# Fitting a minibinder to a microbial PARG domain

A lysine projects from a helix of the target, with phenylalanines and leucines around it and an exposed β-strand alongside. This is the binding site on the microbial-type PARG catalytic domain-containing protein of Anaerotignum lactatifermentans. Nothing here is measured at the bench: all structures and outcomes are computed.

Target sequence: MQESEKSLYTNRALYSPDVIFENNGGLISCDVITCASPNKSAAQKYCNVSNEENMEALKSRIKFLLDVAEDNSVNTLILGAYGAGVFGQSPTEVASVFVETLKNYDYHFANIIFAIPKGKNGNFECFKNVLLRK

Starting 93-residue minibinder: EPLLEVLFINNGLVMDIPLDRLDEKSYLFNAEVASEDKIDKPSVINAIKSFLKIFGLEKALKDIEGAKFSEGSDGRLKVSAKLPDKNIGDIFQ

Predicted starting complex, target first:
């Protein structure tokens, strides 16, 4: 049964190979993973979700996302700030969960890129501080 | 203002990669690098080359061979190189 109540959603993804994108008069292709992050803003506003419940869902979902990419033999993984926008996840917590999950499990990605738009909410700086810490 | 601003992980190296326009004909590649292990210059150069290949910037590969290494005030390794505009193009405009 789906556990989508409380707006944390569930571990479900679509893997879409060879999606075509337009690039300045040319076409490029890449694989796309569609996987919703937990919606912390809605979960806490409407569903009485604790910070701990949200964090467990976030950890589980990020591991699930990375497992999907690994199972599809992804060599280069491009990520955004995953949930740290309108869904209200803390960018520092999201980055920390990515780092810990990548450290704790044996993934074979050759390249990982976090492409995070520079913006007013400081997401890039939070990711930078987490990823470049000693 | 940076032309490109991403965080890149390759072979145990973590780096931020700002690519700033330096003048009318060139860009400055100026990265900070961190690792849990000892950092060696060949590994950093190889990681940067992998990044350039991913973004279709193969014309800049030899420019990275001459990159300069220094230590920043925070103890992080810094890598800089001047990249001619003809080797970068207008990819980031």
């Amino acid at each position: 049964m789906q556990e989508s109540e409380k707006s944390l959603y569930t571990n479900r993804a679509l893997y879409s190979p060879d999606v075509i994108f337009e690039n300045n008069g040319g076409l490029i292709s890449c694989d796309v993973i569609t996987c919703a992050s937990p919606n912390k803003s809605a979960a806490q506003k409407y569903c009485n979700v604790s910070n701990e419940e949200n964090m467990e869902a976030l950890k589980s979902r990020i591991k699930f996302l990375l497992d999907v990419a690994e199972d599809n033999s992804v060599n280069t993984l491009i990520l955004g700030a995953y949930g740290a926008g309108v869904f209200g996840q803390s960018p520092t917590e999201v980055a920390s969960v990515f780092v810990e999950t990548l450290k704790n499990y044996d993934y074979h990605f050759a390249n990982i890129i976090f492409a995070i738009p520079k913006g007013k909410n400081g997401n890039f700086e939070c990711f930078k501080n987490v990823l470049l810490r000693k | 203002e940076p032309l490109l601003e991403v965080l890149f992980i390759n072979n145990g190296l973590v780096m931020d990669i700002p690519l700033d326009r330096l003048d009318e004909k060139s860009y400055l590649f100026n990265a900070e690098v961190a690792s849990e292990d000892k950092i060696d210059k060949p590994s950093v150069i190889n990681a940067i080359k992998s990044f350039l290949k991913i973004f279709g910037l193969e014309k800049a590969l030899k420019d990275i061979e001459g990159a300069k290494f220094s230590e920043g005030s925070d103890g992080r390794l810094k890598v800089s190189a001047k990249l001619p505009d003809k080797n970068i193009g207008d990819i980031f405009q």

The binder's first strand pairs with the target's strand, while binder V14, D16, E32 and A34 face the helix bearing that lysine, K128. Every substitution is in the binder, and each variant is compared with the reference, the best design so far.

## L7P

Q: What does proline do in the binder's first strand?

A: L7P is predicted to be strongly deleterious. L7 forms a backbone hydrogen bond with target F114 and nestles against F124, F127, K128 and L131. The variant has no reliable placement on the target. Proline lacks a backbone NH and fits strands poorly, so it probably disrupts the pairing.

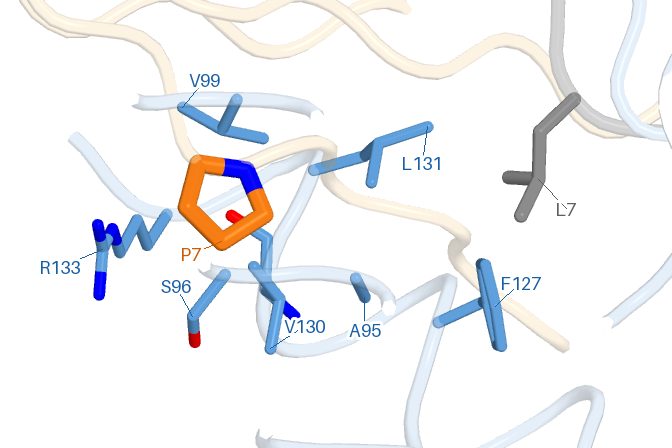
L7P overlaid on the reference pose near target F127, V130 and L131, with the old side chain gray, the new one orange and target residues blue. Each close-up shows one of several predicted models, with close polar atoms joined by dashes; the text counts only contacts that most of the models share.

## F8I/V14N/D16E/R76Y

Q: What happens when F8I/V14N/D16E/R76Y alters several strands at once?

A: The variant is a far poorer predicted binder, and its position is uncertain. In the reference, F8 lies against target N111 and I113, V14 against L131 and L132, and R76 against L132, while D16 pairs with K128. Polar asparagine may suit the leucines badly, but no substitution can be singled out.

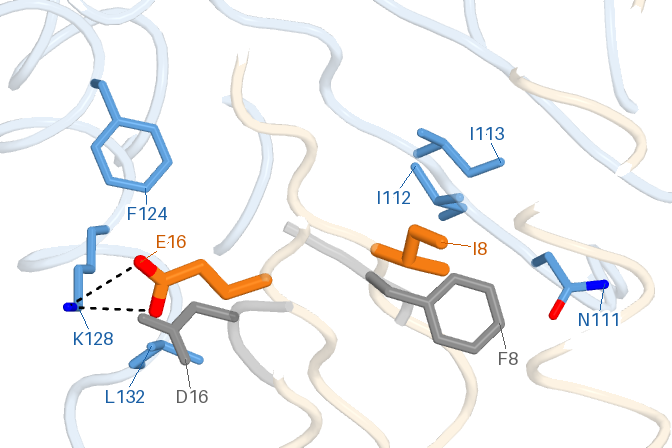
F8I and D16E with target N111, I113, K128 and L132.

## E5L/L7W/F8V/E36H

Q: How does E5L/L7W/F8V/E36H fare?

A: The set is predicted to be highly deleterious, leaving no dependable model of the complex. It removes the E5 charge beside target K118, enlarges L7 and shrinks F8; E36 only grazes target K103. Tryptophan may crowd the space L7 fills, though its effect is not isolated.

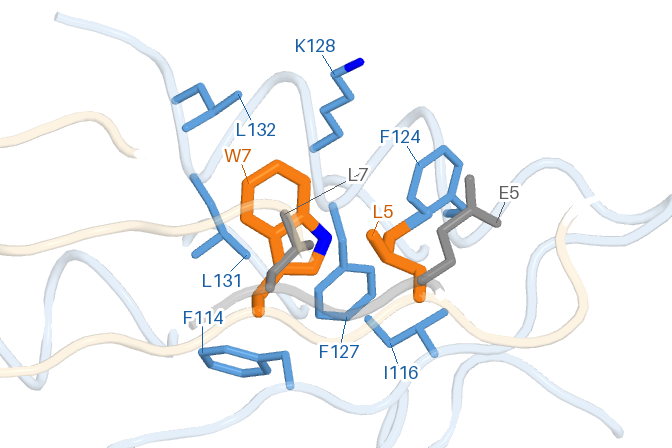
L7W and E5L with target F114, I116, F124 and F127.

## L61I

Q: Does L61I, in the binder's second helix, matter?

A: L61I is predicted to be beneficial and joins the reference. Neither side chain consistently touches the target, so contacts do not explain the gain.

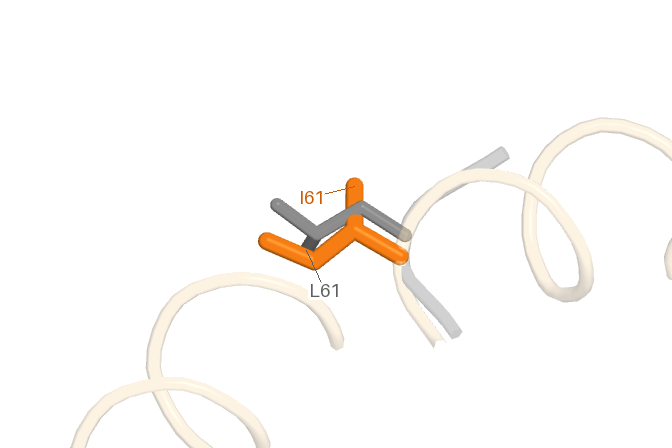
L61I, with no target residue near enough to draw.

## D16I

Q: What does D16I do on the second strand?

A: It gives a much poorer predicted binder. D16 touches target K128 and L132 and forms a salt bridge with the lysine. Isoleucine still touches both and reaches F124, but cannot pair with the charge. Binder V14 also loses the target leucines, and N10 its hydrogen bond to A110. The added hydrophobic contact apparently cannot make up for these losses.

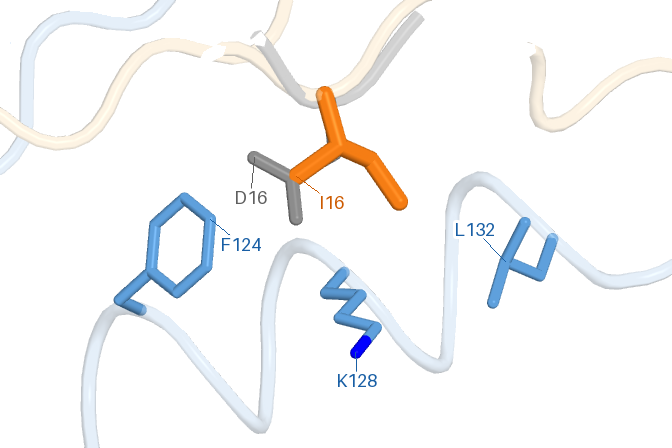
D16I with target F124, K128 and L132.

## E5L

Q: What does E5L do alone?

A: The prediction is strongly deleterious. In the current reference, E5 rests on target F124 and forms a salt bridge with K118. Leucine keeps the F124 contact, and new backbone hydrogen bonds join binder L5 to target I116 and binder L3 to K118. Despite that longer pairing, the salt bridge is gone, which suggests the charge counts for more.

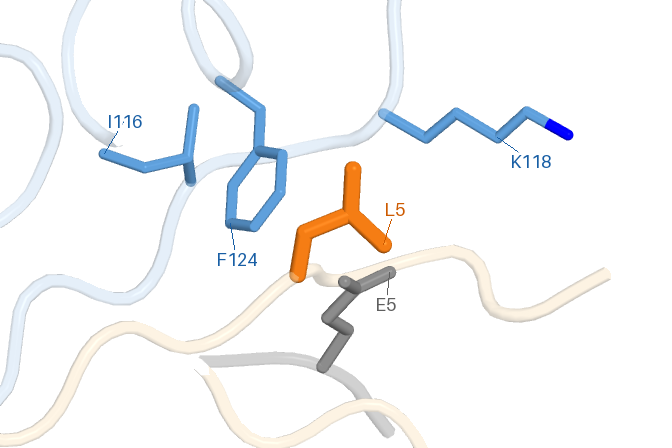
E5L with target I116, K118 and F124.

## V14A/A34M/R76Q/I91Q

Q: What comes of V14A/A34M/R76Q/I91Q?

A: A far poorer predicted binder results, without a trustworthy pose. V14, A34 and R76 all meet target L132, while I91 has no lasting contact. Shrinking V14 and enlarging A34 may spoil the fit around that leucine, but the substitutions cannot be separated.

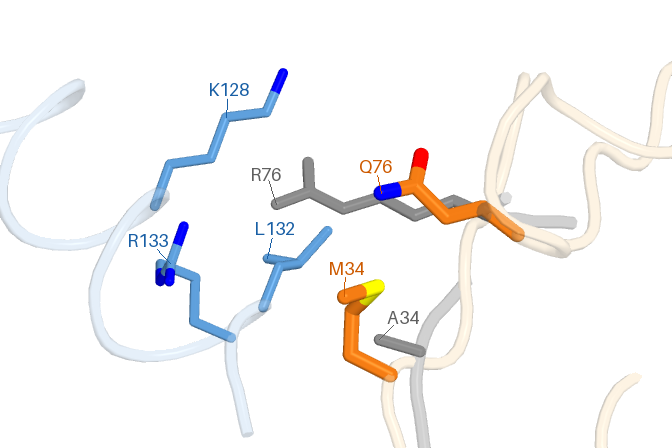
A34M and R76Q overlaid on the reference pose beside target K128, L132 and R133.

## L7E/V14Y/E32I/I91M

Q: How does the site respond to L7E/V14Y/E32I/I91M?

A: The combination is predicted to be severely deleterious, and the binder cannot be placed with certainty. It puts a charge among the target's phenylalanines, sets a bulky ring against L131 and L132, and removes the acid of E32, which pairs with K128. Any of these could contribute.

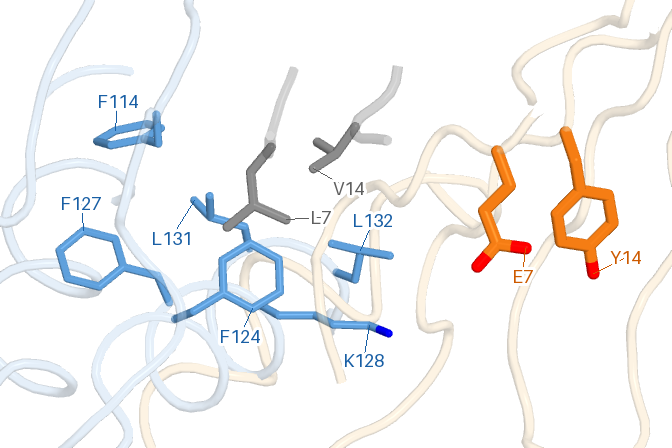
L7E and V14Y overlaid on the reference pose near target F124, F127, L131 and L132.

## D16L

Q: How does leucine fare at position 16?

A: D16L is a much poorer predicted binder. Like isoleucine, it touches target F124, K128 and L132 and gives up the salt bridge. Binder E32 loses its bridge to K128 too, so the likely cost is a lysine left without acidic partners.

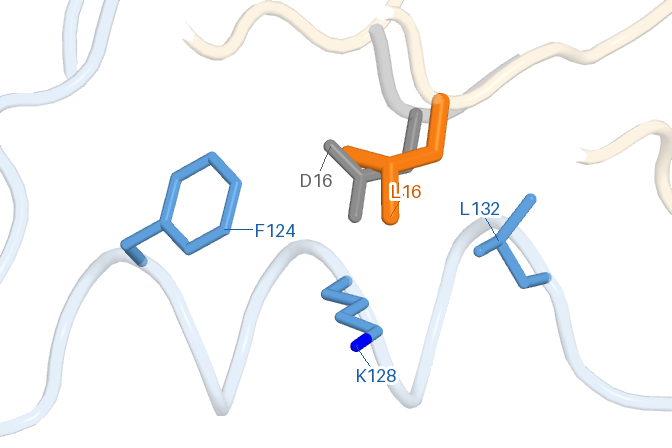
D16L with target F124, K128 and L132.

## P2Q/I9W/F55W/I91T

Q: What is the effect of P2Q/I9W/F55W/I91T?

A: The set is predicted to be neutral and is not kept. W9 preserves the backbone hydrogen bond and packing with target I112 and adds contact with A110. W55 rests on I113 as F55 does. Position 2 still only brushes K118, and position 91 has no persistent contact. There seems to be room for larger rings here, although opposing effects could cancel.

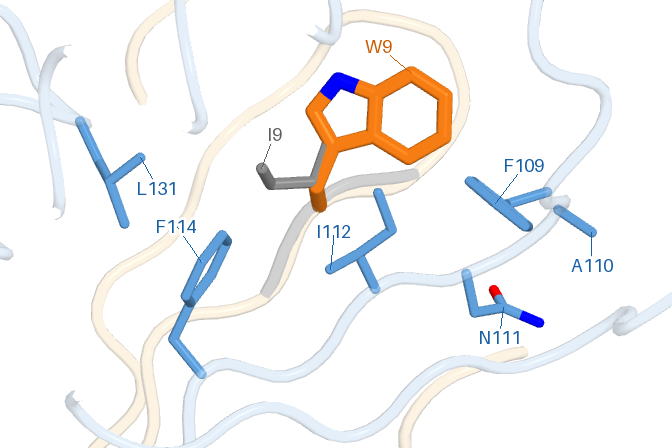
I9W with target A110, N111, I112 and F114.

## D20S

Q: What does D20S do, farther along the second strand?

A: D20S makes a better predicted binder and is carried forward. Neither residue holds a contact with the target. Binder L7 now also touches target F114, but the link to this substitution is unclear.

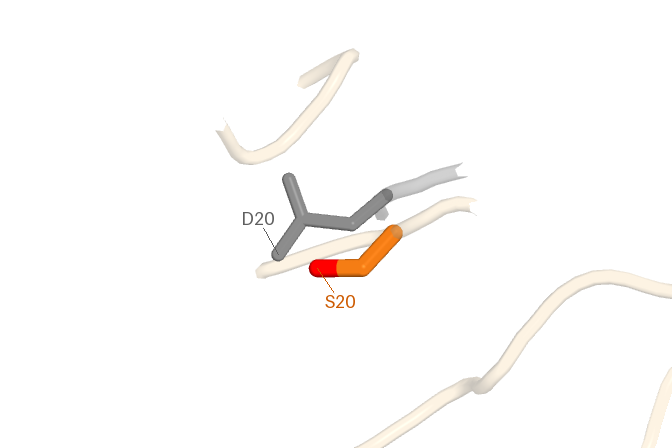
D20S, with no target residue close enough to show.

## D16F

Q: How does an aromatic ring behave at position 16?

A: D16F is predicted to be deleterious. The ring lies against target F124 and K128, losing the L132 contact and the salt bridge. Isoleucine, leucine and phenylalanine all reach F124 and all fall short, pointing to the missing negative charge as a shared cause.

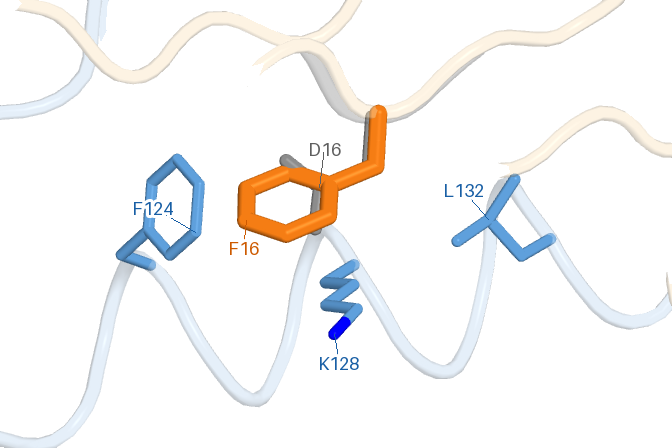
D16F with target F124, K128 and L132.

## F8Y

Q: What does the extra hydroxyl of F8Y bring?

A: F8Y is predicted to be neutral, so F8 stays. Tyrosine still lies on target N111 and I113 and adds a hydrogen bond to N111. Meanwhile, binder L7 loses side-chain contact with F114, and I9 with I112, perhaps offsetting the new bond.

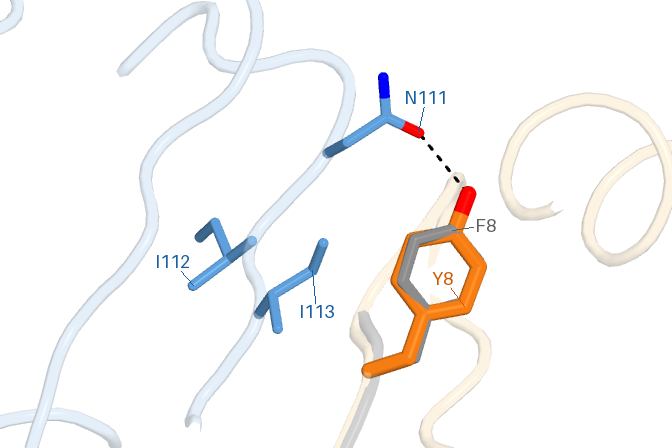
F8Y with target N111, I112 and I113.

## L7I

Q: Does the branching change of L7I register?

A: Predicted binding is essentially unchanged, and the reference keeps L7. Isoleucine retains the backbone bond to target F114 and touches F124, K128 and L131, trading packing against F114 and F127 for L132. A similarly sized, strand-friendly hydrophobic residue appears to serve equally well.

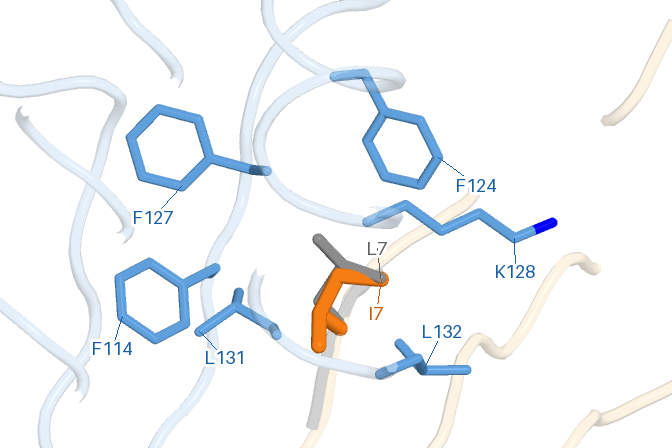
L7I with target F114, F124, F127, L131 and L132.

## L19I/D23N/I88V/I91V

Q: What follows from L19I/D23N/I88V/I91V?

A: Together they are predicted to be beneficial and enter the reference. Positions 19 and 23 lie in the second strand, 88 and 91 in a loop. None keeps a contact with the target before or after, so the gain is unexplained and cannot be assigned to any one of them.

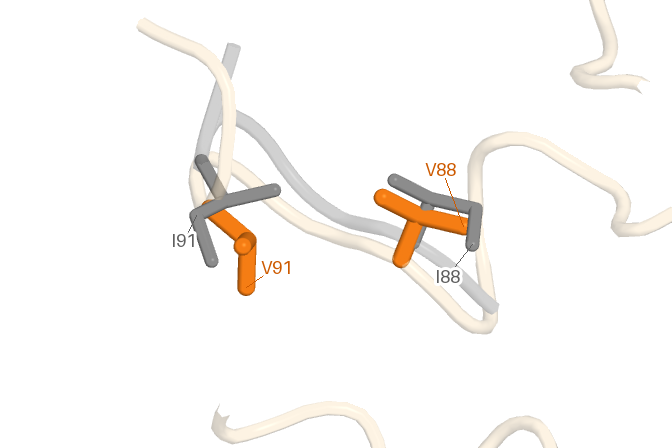
I91V and I88V, with no target residue within drawing range.

## E5L/N10V/V14I/A34M

Q: How does E5L/N10V/V14I/A34M turn out?

A: It is a far poorer predicted binder, with no convincing bound arrangement. E5 loses the charge that pairs with target K118, and valine cannot make the N10 side chain's hydrogen bonds to A110 and N111. Positions 14 and 34 both grow beside L132. E5L alone is already predicted to be costly, so the others' share is unknown.

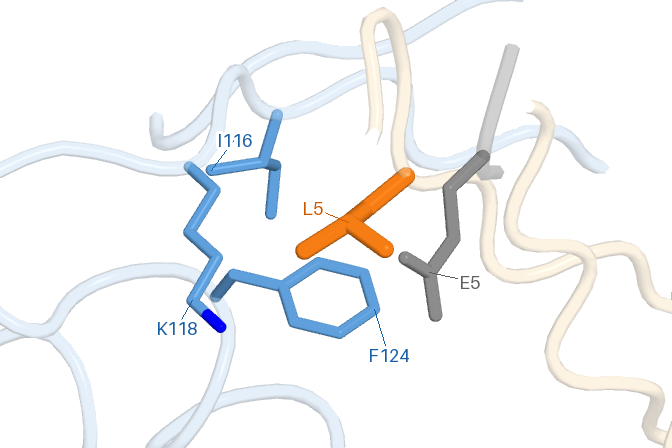
E5L with target I116, K118 and F124.

## The resulting design

The best design carries L19I/D20S/D23N/L61I/I88V/I91V. It is a far better predicted binder than the start, with a confidently modelled interface, although none of these positions steadily touches the target.

Final sequence: EPLLEVLFINNGLVMDIPISRLNEKSYLFNAEVASEDKIDKPSVINAIKSFLKIFGLEKAIKDIEGAKFSEGSDGRLKVSAKLPDKNVGDVFQ

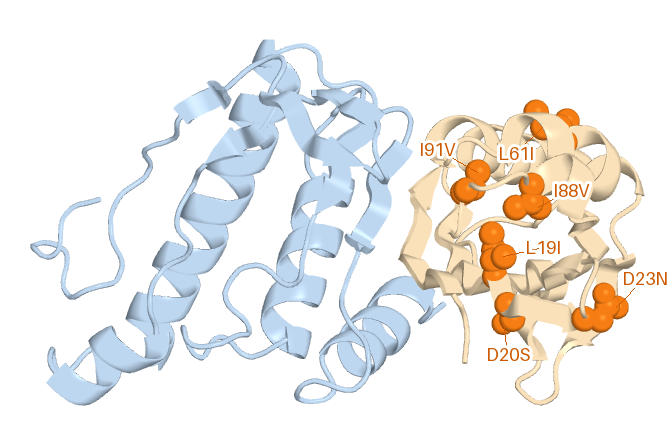
The final complex, with the target pale blue, the binder pale orange and side chains that differ from the start as orange spheres.

## What this target wants

The predictions favor a binder strand paired through positions 7 and 9 with target F114 and I112. Position 7 suits leucine or isoleucine against F124 and L131. Position 8 accepts phenylalanine or tyrosine over N111 and I113, with binder I54 and F55 also covering I113.

They also favor acids facing the target's lysines: E5 at K118 and D16 at K128 have direct support from single substitutions. The best design also keeps E32 at K128, N10 hydrogen-bonded to A110 and N111, and small hydrophobic V14 and A34 against L132, though these are changed only in combinations.

The clearest things to avoid are proline at position 7 and hydrophobic replacements for E5 or D16, even when they add contacts. The predicted gains come from preserving this interface and making modest substitutions outside it.